# Designing a nanobody against a DUF1905 domain-containing protein

The target, from Actinomycetes: MPWSFVTELIEWRGPAPFVFAPMPEEMSAELKEAARGLMYWGQVPVTAIIGATEFDTAVWPRDGRFLVPIKAVVQRAERVDVGDAVSVRLDVREDQLRD

The starting nanobody: EVQLVESGGGVVQPGGSLRLSCAASGFSLRFYGMSWVRQAPGKGPEWVSYIDNGGDDIRYADSVKGRFTISRDNSKNTLYLQMNSLRPEDTALYYCAKPKGPDIEGDFDLSSQGTLVTVSS

Here is the predicted structure of the unmutated complex.
Amino acid sequence: MPWSFVTELIEWRGPAPFVFAPMPEEMSAELKEAARGLMYWGQVPVTAIIGATEFDTAVWPRDGRFLVPIKAVVQRAERVDVGDAVSVRLDVREDQLRD
Amino acid sequence: EVQLVESGGGVVQPGGSLRLSCAASGFSLRFYGMSWVRQAPGKGPEWVSYIDNGGDDIRYADSVKGRFTISRDNSKNTLYLQMNSLRPEDTALYYCAKPKGPDIEGDFDLSSQGTLVTVSS
Repeated sequence: MPWSFVTELIEWRGPAPFVFAPMPEEMSAELKEAARGLMYWGQVPVTAIIGATEFDTAVWPRDGRFLVPIKAVVQRAERVDVGDAVSVRLDVREDQLRD
Repeated sequence: EVQLVESGGGVVQPGGSLRLSCAASGFSLRFYGMSWVRQAPGKGPEWVSYIDNGGDDIRYADSVKGRFTISRDNSKNTLYLQMNSLRPEDTALYYCAKPKGPDIEGDFDLSSQGTLVTVSS
């Protein structure tokens, strides 16, 4: 089930920061319901596409949103950084919901 | 059923080495960042190390940097921790876990039995 949105990359501050693409709140609520079988662990396995780069990851729940981790290799390939707007396409890996 | 099973613990002298394994079943590790977390007798859980789903982002607690090496083999659905130069303060029950959210150092979901590491002379 594909999901598509535009969002601004954010930095999660900690001892070692992560960069995320936050999913809009209403869309996150819809994904949470659609992926109930995976909420056991709080993360949903996805294939994500940003620009020409396709990658597997899991989205992380925070404060009513899912956050898409954007690794440094993806940031370099797409020439994006914290504060940039990106178009994100997610495909939930429903094949990973079996067993 | 989703399971994480740790192995490789034991008793070792200070300065010794151990290699821990964590076998996952019921889900594919290749989507998930994973952590090692330890719990010493009488203490709360302490985050040890993190590795992202592709092995590109690796992080360590200051107390283990330079001594421990986290790795993964997604084709075997297995996470590893190589522990060198072991010290008595490394004595703990060691768990592998998925982070609960982006605060990987303070927020764990420990659902496995762990594997015991004892470092003593």

The site lies mostly on the target's strands and loops. It includes the loop residues Y40, W41 and Q43, a stretch from D56 to A58, an aromatic patch of W12, F18, F20 and W60, and the positively charged R62 and K71. The nanobody approaches with all three binding loops, CDR1, CDR2 and CDR3. Residues are numbered sequentially along each chain, without an antibody scheme.

All structures and binding effects here are computed, so however reasonable they look, none is a measurement. Each variant is built on the baseline, the best design so far.

## The binding loops and their flanks

Problem: What does Y32->D + Y50->F + K100->A, one substitution in each loop, do to the starting nanobody?

Solution: It causes a large predicted loss. In the baseline, binder Y32 rests against target Q43 and A58, binder Y50 meets target F18 and W60, and binder K100 only grazes target P61. The variant cannot be placed reliably on the target. Putting a charge where a ring was packed may be costly, but the three effects cannot be separated.

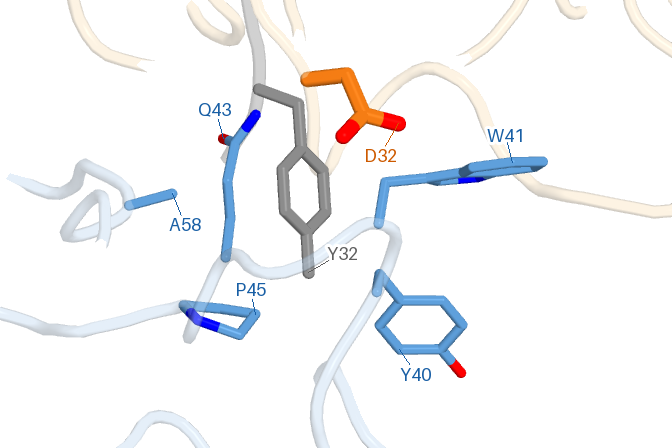
Y32->D near target Y40, W41, Q43 and A58, with the old side chain gray, the new one orange and target residues blue. Dashes in these pictures mark polar contacts in a single prediction; only those that persist from model to model count as bonds in the text.

Problem: How does D57->E + R59->L + D107->E fare, on the flank of CDR2 and in CDR3?

Solution: Predicted affinity rises, and this becomes the baseline. Binder E107 forms a salt bridge with target R62, plausibly because glutamate reaches farther than aspartate. Binder L59 keeps contact with target A16 but gives up arginine's hydrogen bonds to the target backbone and its packing against F18. Binder position 57 skims target F18 either way. The bridge may contribute, though it is not tested alone.

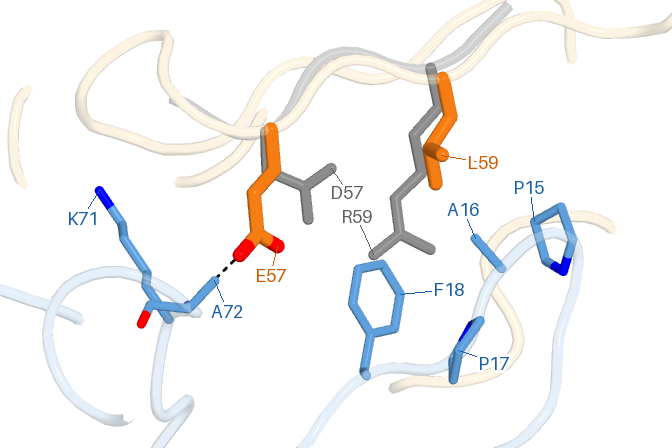
R59->L and D57->E, with target P15 to F18, K71 and A72.

Problem: What follows from Y32->H + L59->Y + D103->R?

Solution: The modelled interaction gets weaker, and the nanobody shifts on the target. Binder H32 meets target W41 instead of Q43 and A58, while binder Y59 finds no lasting partner. In CDR3, the charge reversal at 103 exchanges contact with target W12 for F18. With so much moving, no single substitution can be blamed.

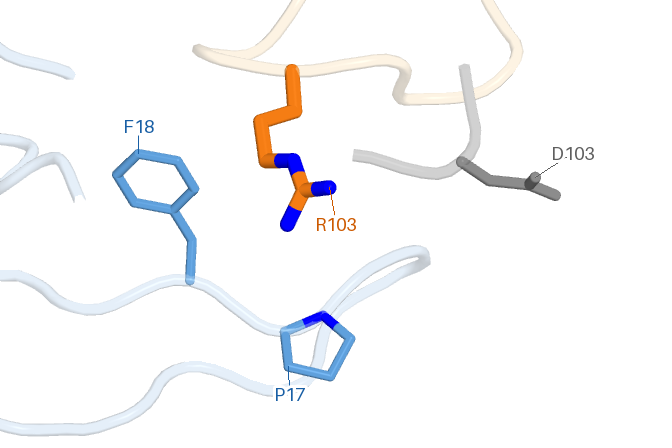
D103->R near target P17 and F18, with the old binder laid onto the new pose.

Problem: What is the effect of the hydrophobic exchanges F27->W + L59->V + P99->L?

Solution: The result is a predicted loss. Binder W27 still touches target Y40, and binder L99 retains both the backbone hydrogen bond to target Q43 and the contact with W60. Binder V59 lies against target P15 instead of A16. The bridge from binder E107 to target R62 disappears, which may matter, since the local contacts explain little.

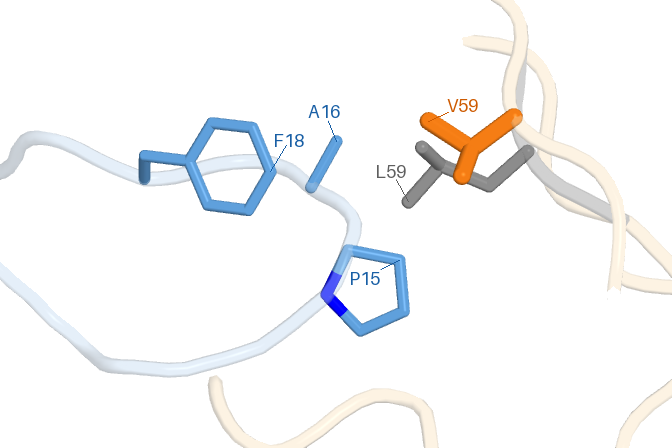
L59->V beside target P15, A16 and F18.

Problem: How does F27->Y + Y32->I + L59->I compare with the baseline?

Solution: Predicted affinity falls sharply. Binder Y27 leaves target Y40 and makes only glancing contacts, and binder I32 trades target Q43 and A58 for W41. Binder I59 spreads across target P15, A16 and F18, but this apparently cannot offset the disturbed CDR1 packing.

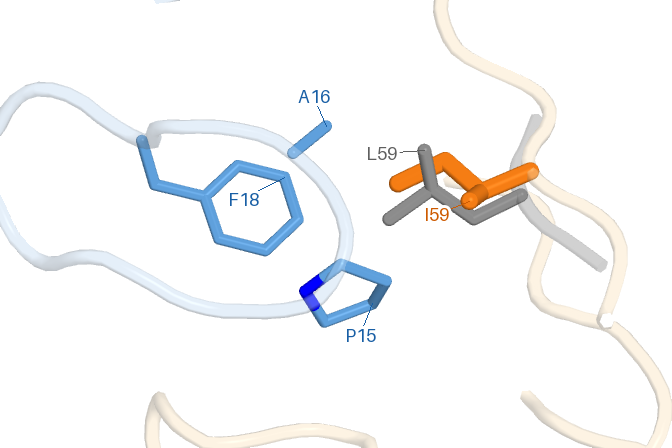
L59->I beside target P15, A16 and F18.

## Around target K71, R62 and W41

Problem: What does G54->D, at the tip of CDR2, do alone?

Solution: Predicted affinity is about unchanged, so the baseline stays. The glycine hardly reaches target K71, whereas the aspartate forms a salt bridge with it. Binder D52 already pairs with that lysine, so another carboxylate may add little.

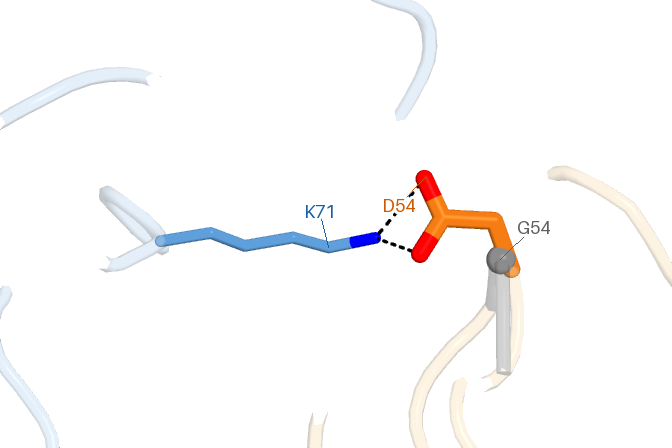
G54->D beside target K71.

Problem: What happens with G54->D + E105->P + E107->D?

Solution: The modelled interaction weakens. Binder D54 again pairs with target K71, and binder P105 touches target P15 as glutamate did. However, the shorter binder D107 loses target R62, and binder I104 comes off target W60. Since G54->D alone is neutral here, the CDR3 substitutions are the likely cause.

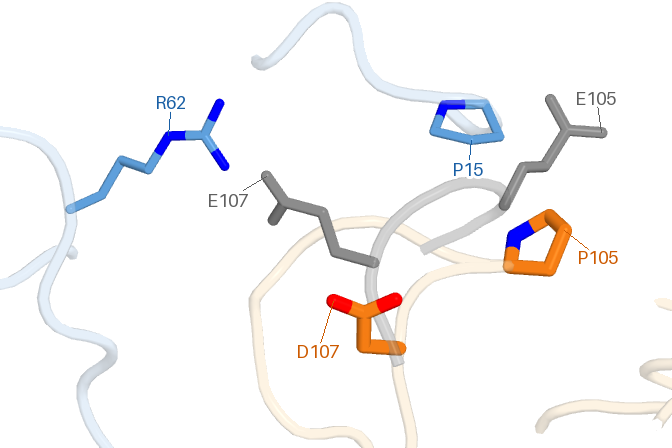
E105->P and E107->D, with target P15 and R62.

Problem: D52->Y + K98->S removes one charge in CDR2 and another at the base of CDR3. What results?

Solution: There is a predicted gain, and both substitutions enter the baseline. Binder Y52 gives up the salt bridge to target K71 but packs against both K71 and F18. The small binder S98 releases target Y40, keeps W41 and hydrogen-bonds to Q43. Binder F27, Y32 and M34 now also meet target W41, suggesting that removing the long lysine lets them close around its ring. The gain comes despite losing the bridge from binder E107 to target R62, and neither substitution can claim it alone.

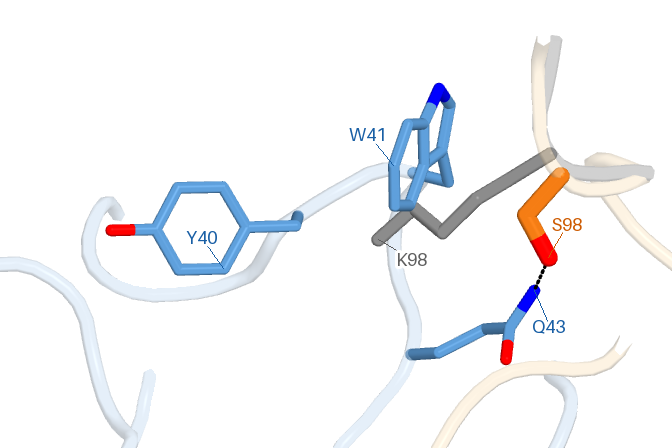
K98->S among target Y40, W41 and Q43.

## CDR1 against the target's Y40 to Q43 loop

Problem: What does Y32->N do?

Solution: It brings a large predicted loss. Binder Y32 now nestles against target Y40, W41, Q43 and A58, and with asparagine no dependable bound arrangement emerges. A small polar amide probably cannot replace the ring's broad packing surface.

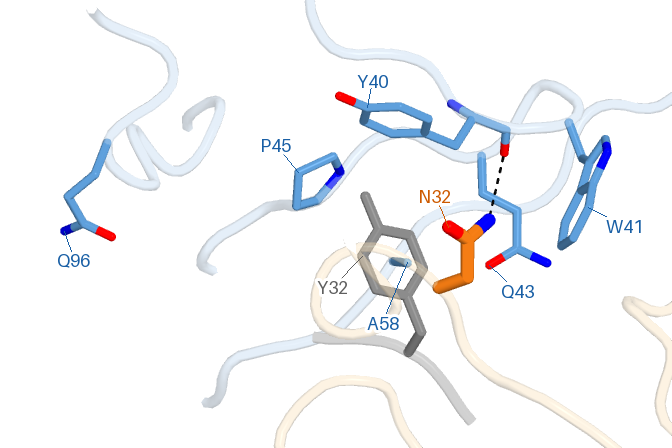
Y32->N near target Y40, W41, Q43, P45 and A58.

Problem: What does Y32->F do?

Solution: The modelled interaction holds about steady, and the baseline keeps tyrosine. Phenylalanine preserves the same contacts and also touches target P45. Together with the asparagine result, this suggests that the ring matters and its hydroxyl is dispensable.

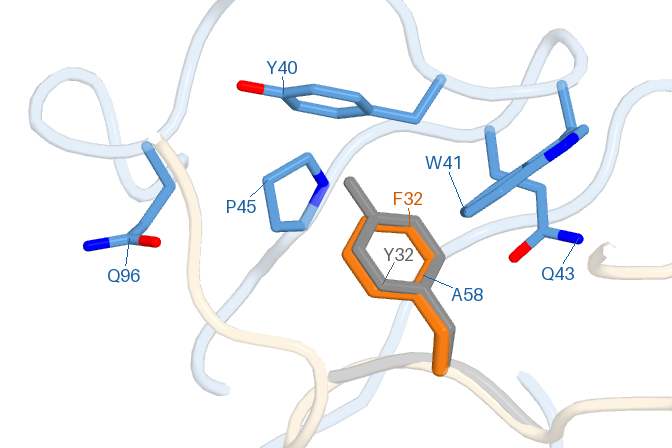
Y32->F near target Y40, W41, Q43, P45 and A58.

## CDR3 and the aromatic patch

Problem: How does E105->L fare?

Solution: Predicted affinity falls. Leucine keeps the contact with target P15 and adds F18, while binder D109 loses target W41. The contacts do not clearly explain the loss, but they show that extra hydrophobic contact need not help.

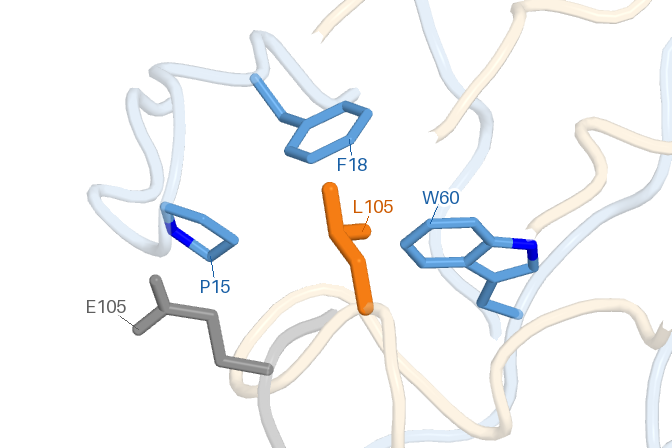
E105->L near target P15, F18 and W60.

Problem: What comes of R30->K + P102->Y, in CDR1 and CDR3?

Solution: The modelled interaction gets much weaker. Binder P102 sits against target W12, F20, W60 and R62, with a backbone hydrogen bond to W12. Tyrosine merely brushes target P61 and R62, and binder I104 and E105 lose contacts too. Proline's compact, rigid ring may both fit the patch and shape the loop. Binder K30 also loses arginine's salt bridge to target D56, so either substitution could contribute.

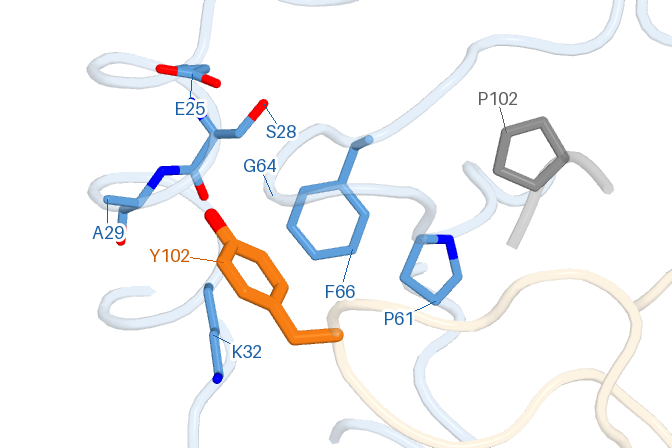
P102->Y, with the old binder laid onto the new pose, near target E25, S28, K32, P61 and F66.

## CDR1 and CDR2 around target D56 and K71

Problem: What does G54->D do on the present baseline?

Solution: Predicted affinity rises, and the substitution is carried forward. Binder D54 replaces glycine's faint contact with a salt bridge to target K71, as before, and binder P99 regains target W60. The likely difference is that binder position 52 is now tyrosine, so D54 no longer shares the lysine with a carboxylate there. A substitution's value can depend on its neighbors.

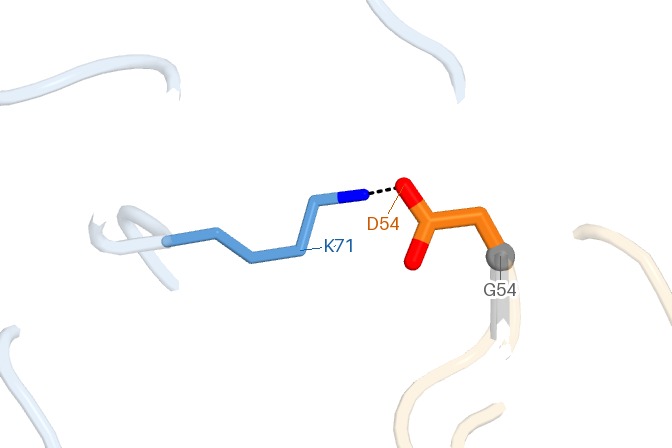
G54->D beside target K71.

Problem: What is the effect of Y50->F + N53->F in CDR2?

Solution: A large predicted loss follows. Without its hydroxyl, binder F50 keeps target F18 but loses W60. Binder N53 hydrogen-bonds to target K71 and the backbone of target D56, whereas F53 can only lie against those residues and T57. Covering polar groups without satisfying them is a plausible cost, though neither substitution is isolated.

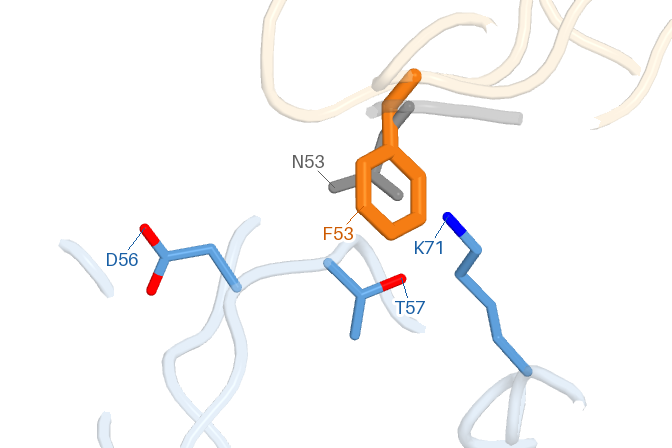
N53->F beside target D56, T57 and K71.

Problem: How does F31->N, in CDR1, compare with the baseline?

Solution: Predicted affinity drops steeply. Binder F31 fits among target P45, D56, T57, R93 and Q96, and its backbone hydrogen-bonds to that of target A58. Asparagine retains only target P45 and a hydrogen bond to R93. Binder R30 also loses its bridge to target D56, and binder N53 its bond to target K71, suggesting that the ring anchors its surroundings.

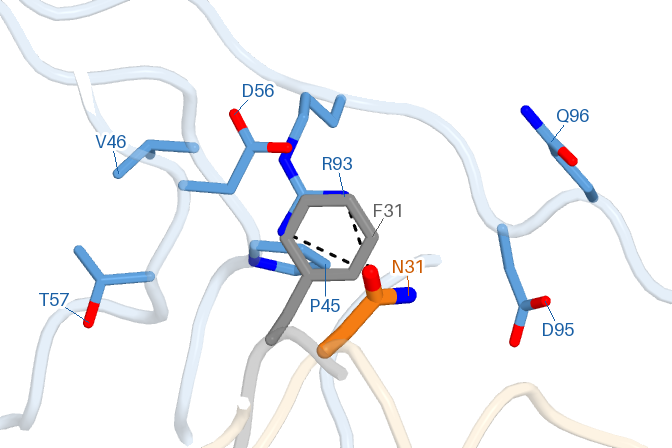
F31->N among target P45, D56, T57, R93 and Q96.

Problem: What happens when the binder takes Y32->W + D56->Y?

Solution: The modelled interaction becomes far weaker. Binder W32 keeps tyrosine's partners and adds target P45, just as phenylalanine did. Binder D56 only grazes target K71 and V73, and Y56 has no stable contact. These contacts do not explain so large a loss, although tryptophan's bulk or the removed charge may play a part.

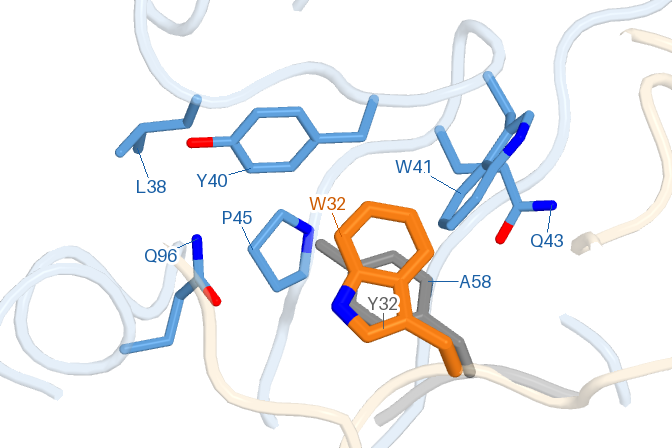
Y32->W near target Y40, W41, Q43, P45 and A58.

## The whole interface

The best design carries D52->Y + G54->D + D57->E + R59->L + K98->S + D107->E, a large predicted gain over the start.

Its sequence: EVQLVESGGGVVQPGGSLRLSCAASGFSLRFYGMSWVRQAPGKGPEWVSYIYNDGDEILYADSVKGRFTISRDNSKNTLYLQMNSLRPEDTALYYCASPKGPDIEGEFDLSSQGTLVTVSS

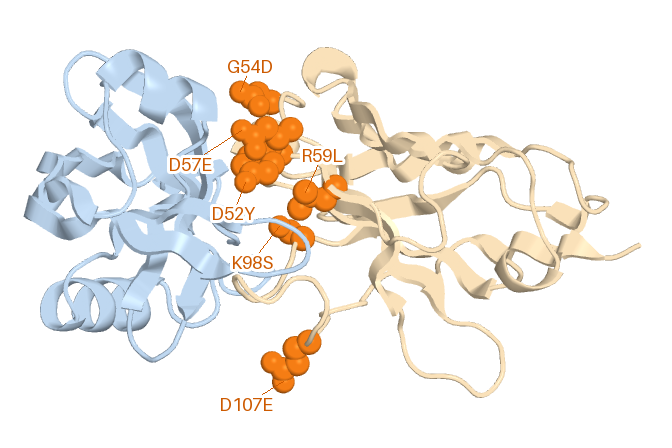
The final complex, with the target pale blue, the binder pale orange and side chains that differ from the start as orange spheres.

The predictions favor a binder anchored by CDR1 rings: phenylalanine at 31, against target P45 and T57, and tyrosine or phenylalanine at 32, against the target's Y40 to Q43 loop. Single substitutions support both. With less direct evidence, they favor keeping binder P102 on the aromatic patch, Y50 against target F18 and W60, and the polar links of binder R30 and N53 to target D56.

At target K71, the preferred arrangement is packing from binder Y52 and a salt bridge from binder D54. It comes with a small polar serine at binder 98 and a cluster of binder side chains around target W41.

The predictions argue against small polar replacements at binder 31 or 32 and leucine at 105 and, less certainly, against bulky rings at 53 or 102. An added contact is no guarantee of a predicted gain, especially when its partner is already satisfied or the existing anchors are disturbed.